Side-chain requirements for a nanobody against a DUF5348 domain-containing protein

The target is a bacterial DUF5348 domain-containing protein, and the sequence considered here may represent one domain of it.

Target sequence: MREGRLGYNCENGRYGLLSMDLWIDTEFHCGECMEVLVDDQWVKTRMEMNLAREWYLVGTPYCGDLEYVRARIPE

Starting nanobody (VHH) sequence: QGQLVESGGGLVQPGGSLRLSCADAGSFFSSSSLAWYRQAPGKERELVARIFSNGRTNYADFVKGRFTISRDNAKSTLYLQMNSLKPEDTAMYYCARRWAGEFEVIYYWGQGTRVTVSA

Structure prediction before any mutation:
């Protein structure tokens, strides 16, 4: 698992994954799966955008502003 | 029926202050996007302020710097500091927690606390 934090990428208007302030994935698309940290537990989720143009992580409390969310993806 | 409980409402003169609290007995408070909404009689519920899990905030235009939203994750409590209150701020104030459903964002609401600003 490659672990980092979500960050909004101004270049493409999407969230990507950063490790130590370096992009390891510059963009996630709707339907992409990942794991995110929710109250000290890794939860499987999916990146989506709603009709109000908010990004959210399905099955979690994370909606709207996903900056700094701890996330990890398969290598 | 939510696990959100508002308090701190009351009667105040114009120009006065109130601090609203919302205790959240549910799970995931620290990771939650939280908000205050209000509803005056005969009107629709409207956003007042929002705070995200990362601490960033967003305010409705009518707030104009008079209100401050904050959270205390250790106490699982959301706050709204309301200053320079006006008669038009008279409403029921509700706290809300959001959840990312499969196709939609789901809202969980408290019972509300009444704020009355007498002219």

The site centres on the target's loop from Val58 to Glu67, together with strand residues such as Val38, Arg46, Glu54 and Tyr56 and the loop residue Asp39. In the starting design, the binder's CDR1 meets the target around Asp39 and Tyr62, CDR2 lies against Gly64, Asp65 and Glu67, and CDR3 follows Gly59 to Pro61 while forming salt bridges with Arg46 and Glu54.

All structures and binding outcomes described here are computed predictions, and none is an experimental measurement. Residues are numbered sequentially along each chain, without an antibody numbering scheme. Each candidate carries an edit to the binder and is compared with the incumbent, the best design up to that point.

1. Predicted binding of the target after Gly101→Gln deteriorates. This CDR3 glycine only grazes the target's Tyr56 and Val58, and glutamine does no more, although the backbone of binder Phe103 gains a hydrogen bond to Tyr56. The contacts do not explain the loss; the loop may rely on the conformational freedom of glycine. The starting design remains the incumbent.

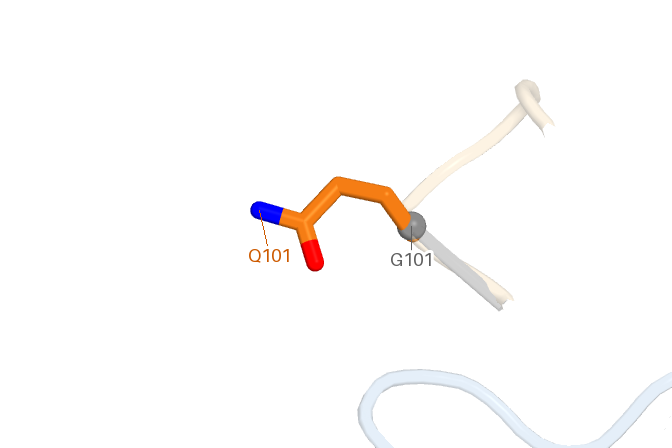
Gly101→Gln, with the old side chain in gray and the new in orange; target residues, blue in the close-ups, are too distant to be drawn here. In every panel, a dashed line is a polar contact in that particular model; the description keeps to bonds found in a majority of the models.

2. Ser31→His gives no appreciable change in predicted binding. In CDR1, serine hydrogen-bonds to the target's Asp39 and Tyr62 and rests against the latter. Histidine keeps these interactions, adds a hydrogen bond to the Asp39 backbone, and lies against Val38, Asp39 and Pro61. The cost of partly burying a polar ring may offset the added contact, and the edit is not kept.

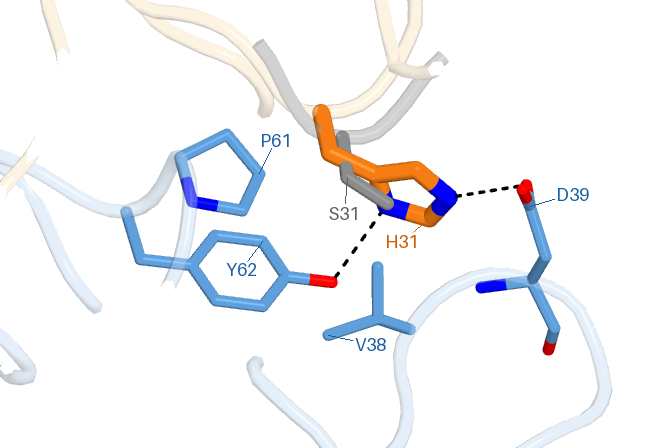
Ser31→His, with target residues Val38, Asp39, Pro61 and Tyr62.

3. Under Ser31→Ile, binding to the target is predicted to be better. Isoleucine gives up serine's hydrogen bonds to the target's Asp39 and Tyr62 and settles against Val38, Pro61 and Tyr62. Since histidine reaches the same residues without benefit, this patch appears to prefer a nonpolar partner. The backbone hydrogen bond from binder Phe103 to target Tyr56 also appears, though it does so in the weaker candidate 1 as well. This design becomes the incumbent.

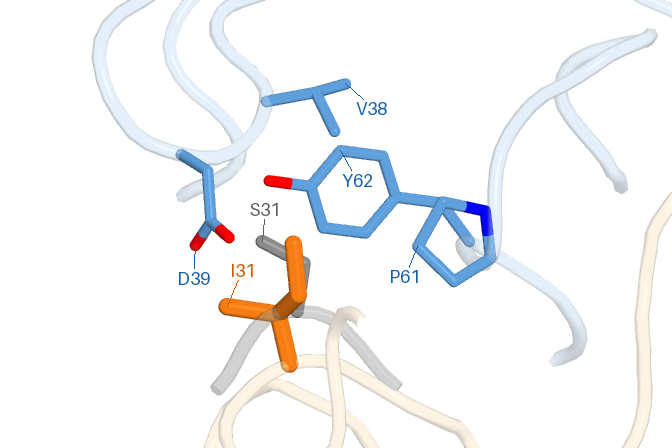
Ser31→Ile, with target residues Val38, Asp39, Pro61 and Tyr62.

4. Phe52→Val weakens modelled binding to the target. The CDR2 phenylalanine covers the target's Gly64 and Asp65, whereas valine reaches only Asp65. Glycine leaves its backbone exposed to a flat ring, so the shorter side chain plausibly forfeits a close fit. Elsewhere, binder Arg50 loses a salt bridge with target Glu54, and binder Arg98 gains a hydrogen bond to the backbone of target Cys63. Phe52 is retained.

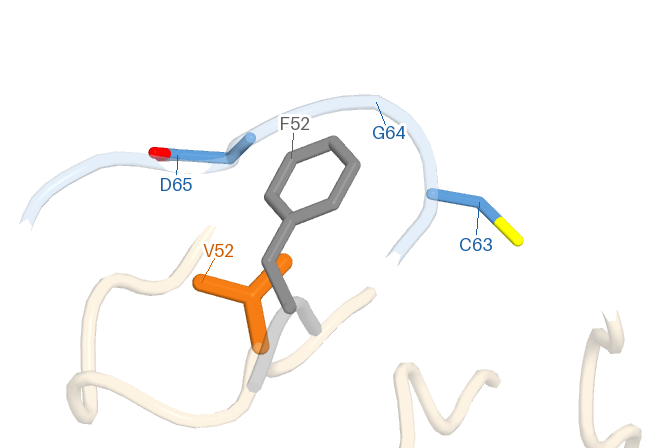
Phe52→Val, beside the target's Cys63, Gly64 and Asp65.

5. With Ser33→Val, the binder is expected to be looser than the incumbent. This CDR1 serine makes only glancing contact with the target's Pro61 and Cys63, and valine presses against Cys63. Meanwhile, binder Arg56 shifts its packing from target Glu67 to Asp65, and binder Val105 loses contact with target Tyr56. The local gain may come at the expense of the surrounding fit, and serine stays.

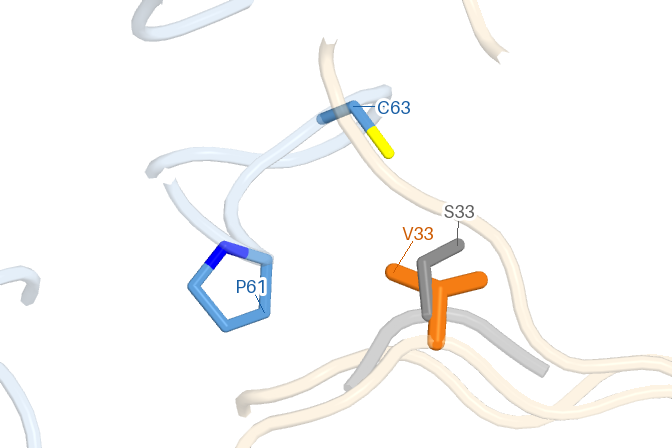
Ser33→Val, with the target's Pro61 and Cys63.

6. The binder with Ser33→Phe is a far weaker predicted hit than the incumbent. Despite its size, the ring only skims the target's Pro61 and Cys63, as serine does, while binder Arg98 gains a hydrogen bond to the Cys63 backbone. These contacts do not account for so large a loss, though the added bulk may be hard to accommodate among the binder's own loops. The edit is discarded.

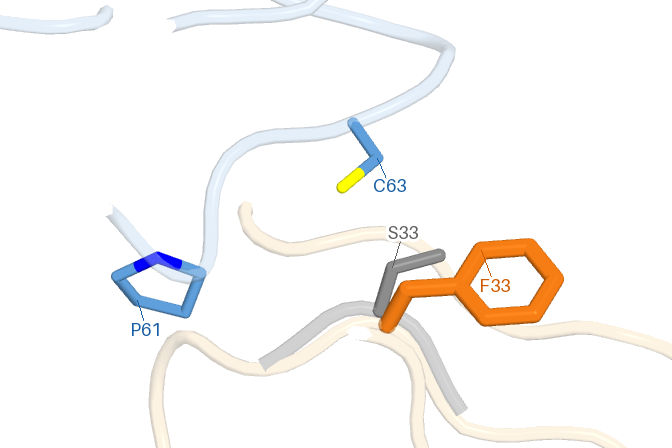
Ser33→Phe, with the target's Pro61 and Cys63.

7. Computed binding of the target after Phe103→Trp remains comparable. Both residues at this CDR3 position hydrogen-bond to the target's Tyr56 through their backbone. A main-chain interaction can survive the exchange of one aromatic ring for another, which probably explains the indifference. The incumbent keeps Phe103.

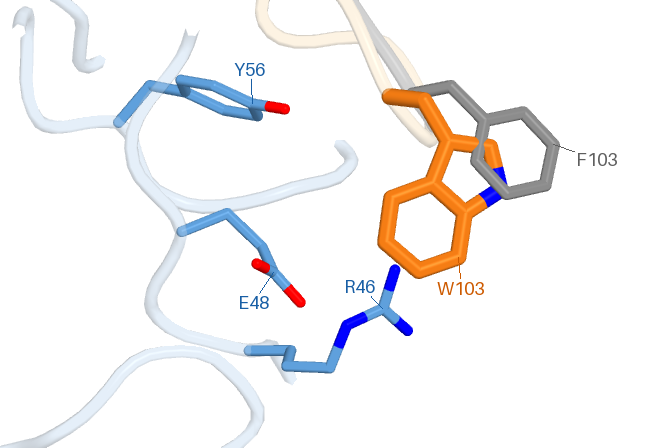
Phe103→Trp, near target residues Arg46, Glu48 and Tyr56.

8. Ser33→Trp yields a worse binder in the prediction. Like serine, tryptophan scarcely meets the target's Pro61 and Cys63. Binder Arg98 gains its hydrogen bond to the Cys63 backbone, and binder Arg50 loses its salt bridge with target Glu54. Valine, phenylalanine and tryptophan all fall short of serine, suggesting a need for a small or polar residue, although the penalty does not simply follow size. Ser33 is retained.

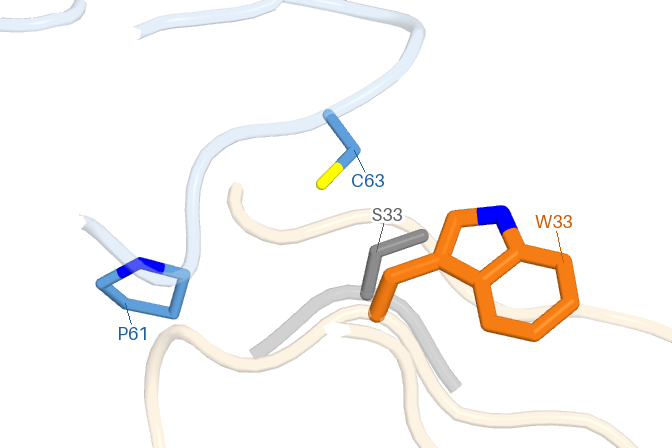
Ser33→Trp, with the target's Pro61 and Cys63.

9. Under Phe52→Asn, modelled binding to the target is far worse. Asparagine touches and hydrogen-bonds to the target's Asp65 but abandons the ring's contact with Gly64. Within CDR2, Ser53 loses contact with target Tyr62, and Asn54 loses its own hydrogen bond to Asp65, so the new bond seems merely to replace an existing one. A hydrogen bond gained between binder Arg98 and the backbone of target Cys63 does not compensate, and the incumbent stands.

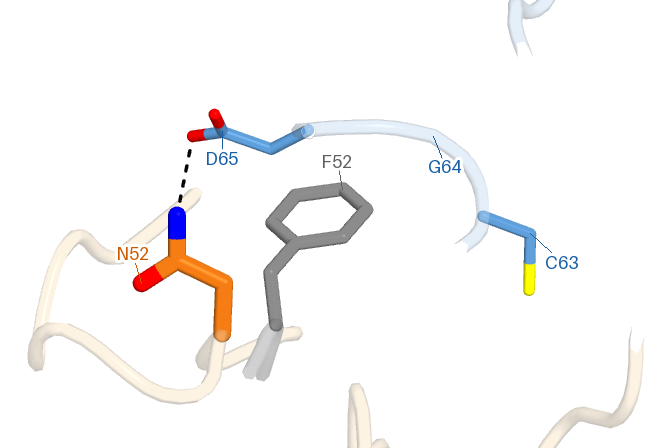
Phe52→Asn, beside the target's Cys63, Gly64 and Asp65.

10. Ser53→Met is predicted to weaken binding to the target. This CDR2 serine sits against the target's Tyr62, and methionine preserves that contact while extending to Val69. The contacts alone offer no reason for the decline; restraining a long, flexible side chain may cost more than the extra reach returns. Serine is kept.

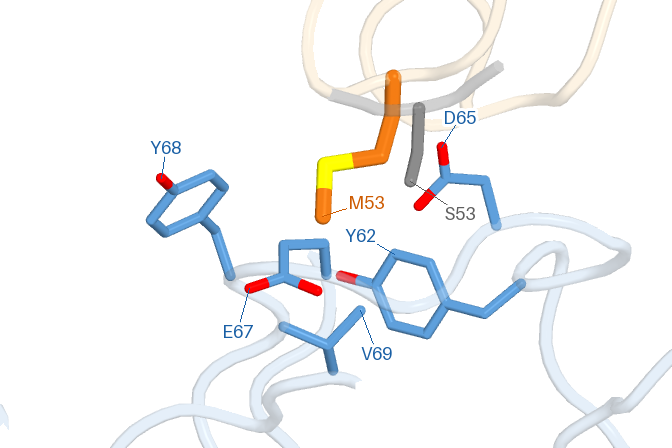
Ser53→Met, with target residues Tyr62, Asp65, Glu67, Tyr68 and Val69.

11. With Ile31→Arg, the binder is expected to be much looser than the incumbent. Arginine forms a salt bridge with the target's Asp39 and still lies against Pro61 and Tyr62, but isoleucine's contact with Val38 is gone. The ion pair probably cannot repay the cost of placing a charge against a largely nonpolar patch, consistent with isoleucine also outperforming serine and histidine. Ile31 is carried forward.

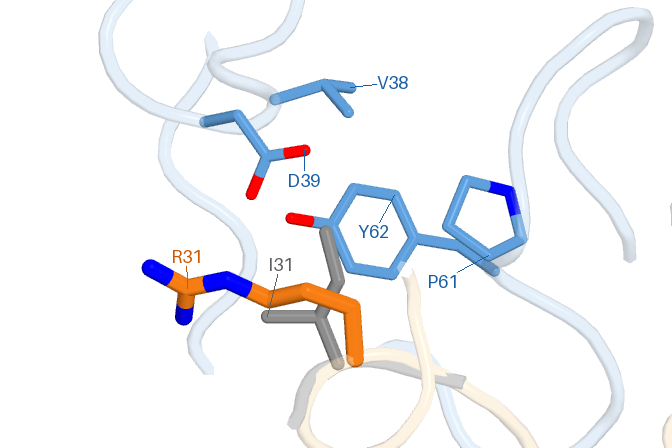
Ile31→Arg, with target residues Val38, Asp39, Pro61 and Tyr62.

12. The binder with Phe52→Ser is a weaker computed hit than the incumbent. Serine contacts and hydrogen-bonds to the target's Asp65 but leaves Gly64 uncovered. Binder Ser53 also parts from target Tyr62, and binder Phe103 loses its backbone hydrogen bond to target Tyr56. Loss of the Gly64 contact is common to valine, asparagine and serine, which supports a role for the ring's broad face. Phe52 stays.

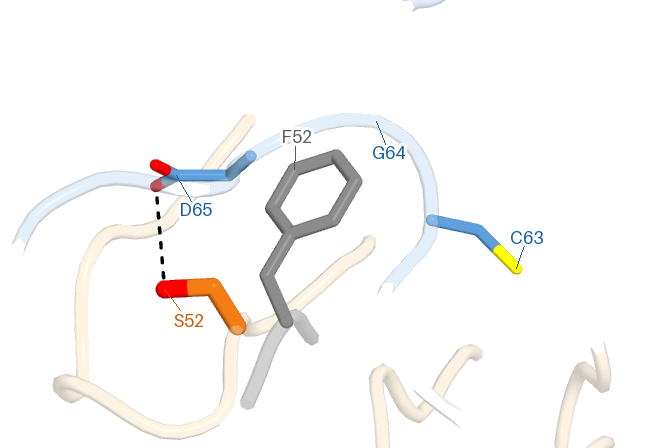
Phe52→Ser, beside the target's Cys63, Gly64 and Asp65.

13. Predicted binding of the target after Arg50→Tyr improves. The CDR2 arginine forms a salt bridge with the target's Glu54, whereas tyrosine makes no persistent contact with the target, so direct contacts do not explain the gain. Binder Arg98 already pairs with Glu54, and removing a second positive charge nearby may relieve repulsion; tyrosine might also support the binder's loops. This candidate, which retains Ile31, becomes the incumbent.

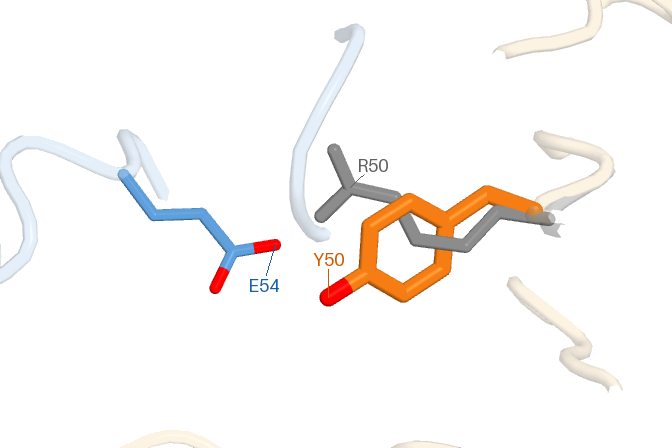
Arg50→Tyr, with the target's Glu54.

14. Glu104→Val gives a far worse binder in the model. This CDR3 glutamate lies against the target's Asn50 and hydrogen-bonds to it, while its backbone bonds to target Tyr56. Valine loses all of these interactions and only brushes Tyr56. Its side chain cannot accept a hydrogen bond, and its branching may also displace the main chain. The edit is not adopted.

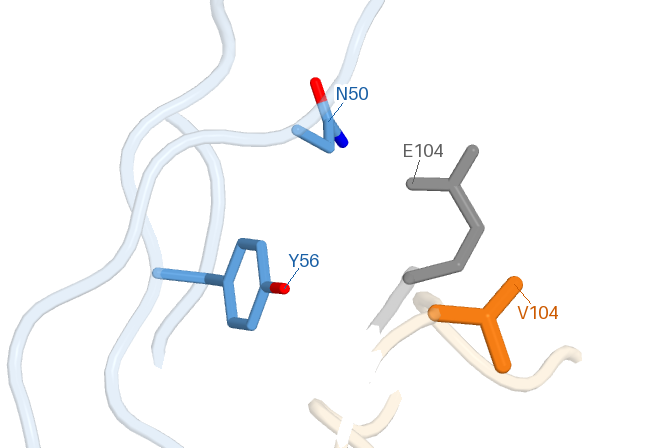
Glu104→Val, with the target's Asn50 and Tyr56.

15. Under Arg98→Tyr, predicted binding to the target is far worse. In the incumbent, this CDR3 arginine forms a salt bridge with the target's Glu54 and rests on Cys63. The edited binder cannot be placed reliably on the target, so no contacts can be assigned to tyrosine. With binder Arg50 already replaced, the edit removes the remaining charged partner of Glu54, a plausible cause of the loss. Arg98 is retained.

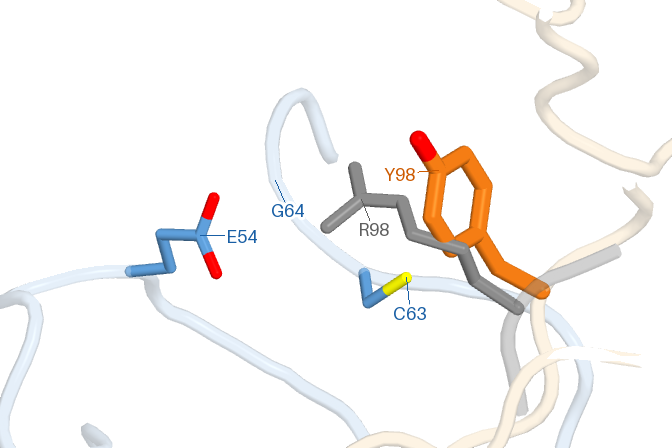
Arg98→Tyr, with target residues Glu54, Cys63 and Gly64.

16. Phe103→Trp, now made alongside Tyr50, leaves computed binding to the target essentially unchanged. As in candidate 7, the backbone hydrogen bond to the target's Tyr56 persists and the larger ring adds no steady contact. The incumbent is kept.

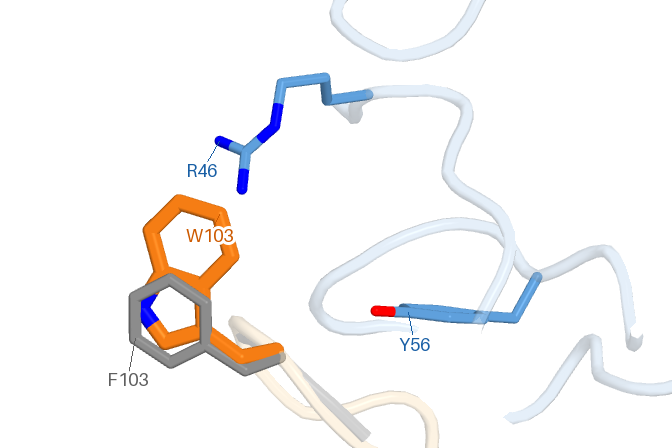
Phe103→Trp, near target residues Arg46 and Tyr56.

The best design overall is candidate 13, which carries Ser31→Ile + Arg50→Tyr. It is predicted to bind better than the starting design, and its interface is modelled with confidence.

Final sequence: QGQLVESGGGLVQPGGSLRLSCADAGSFFSISSLAWYRQAPGKERELVAYIFSNGRTNYADFVKGRFTISRDNAKSTLYLQMNSLKPEDTAMYYCARRWAGEFEVIYYWGQGTRVTVSA

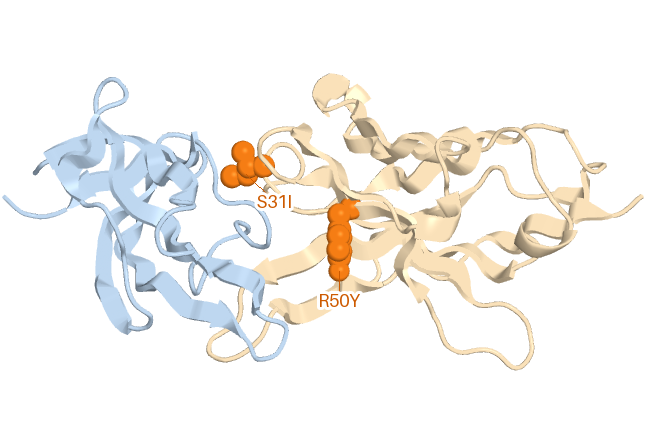
The final complex, with the target in pale blue, the binder in pale orange, and the side chains from Ser31→Ile + Arg50→Tyr as orange spheres.

The predictions favor a binder that combines nonpolar cover of the target's loop with well-placed polar anchors. In CDR1, Phe28 lies over the target's Val38, Asp39 and Pro61, and position 31 does best with an aliphatic side chain against Val38, Pro61 and Tyr62. In CDR2, position 52 favors an aromatic ring over target Gly64 and Asp65, and position 50 does better with tyrosine than with arginine. Binder Asn54 and Arg56 engage target Asp65 and Glu67, though no edit tests them.

In CDR3, the predictions favor arginine at 98 opposite target Glu54 and glutamate at 104 opposite target Asn50, each on the evidence of a single replacement. Position 103 bonds through its backbone and accepts either phenylalanine or tryptophan. Binder Trp99 and Ala100 along the target's loop, and binder Glu102 paired with target Arg46, persist from the starting interface but are likewise untested.

The predictions argue against enlarging the binder's Ser33, Ser53 or Gly101, and against trading nonpolar contact at positions 31 and 52 for a salt bridge or hydrogen bond, even where an aspartate of the target lies within reach.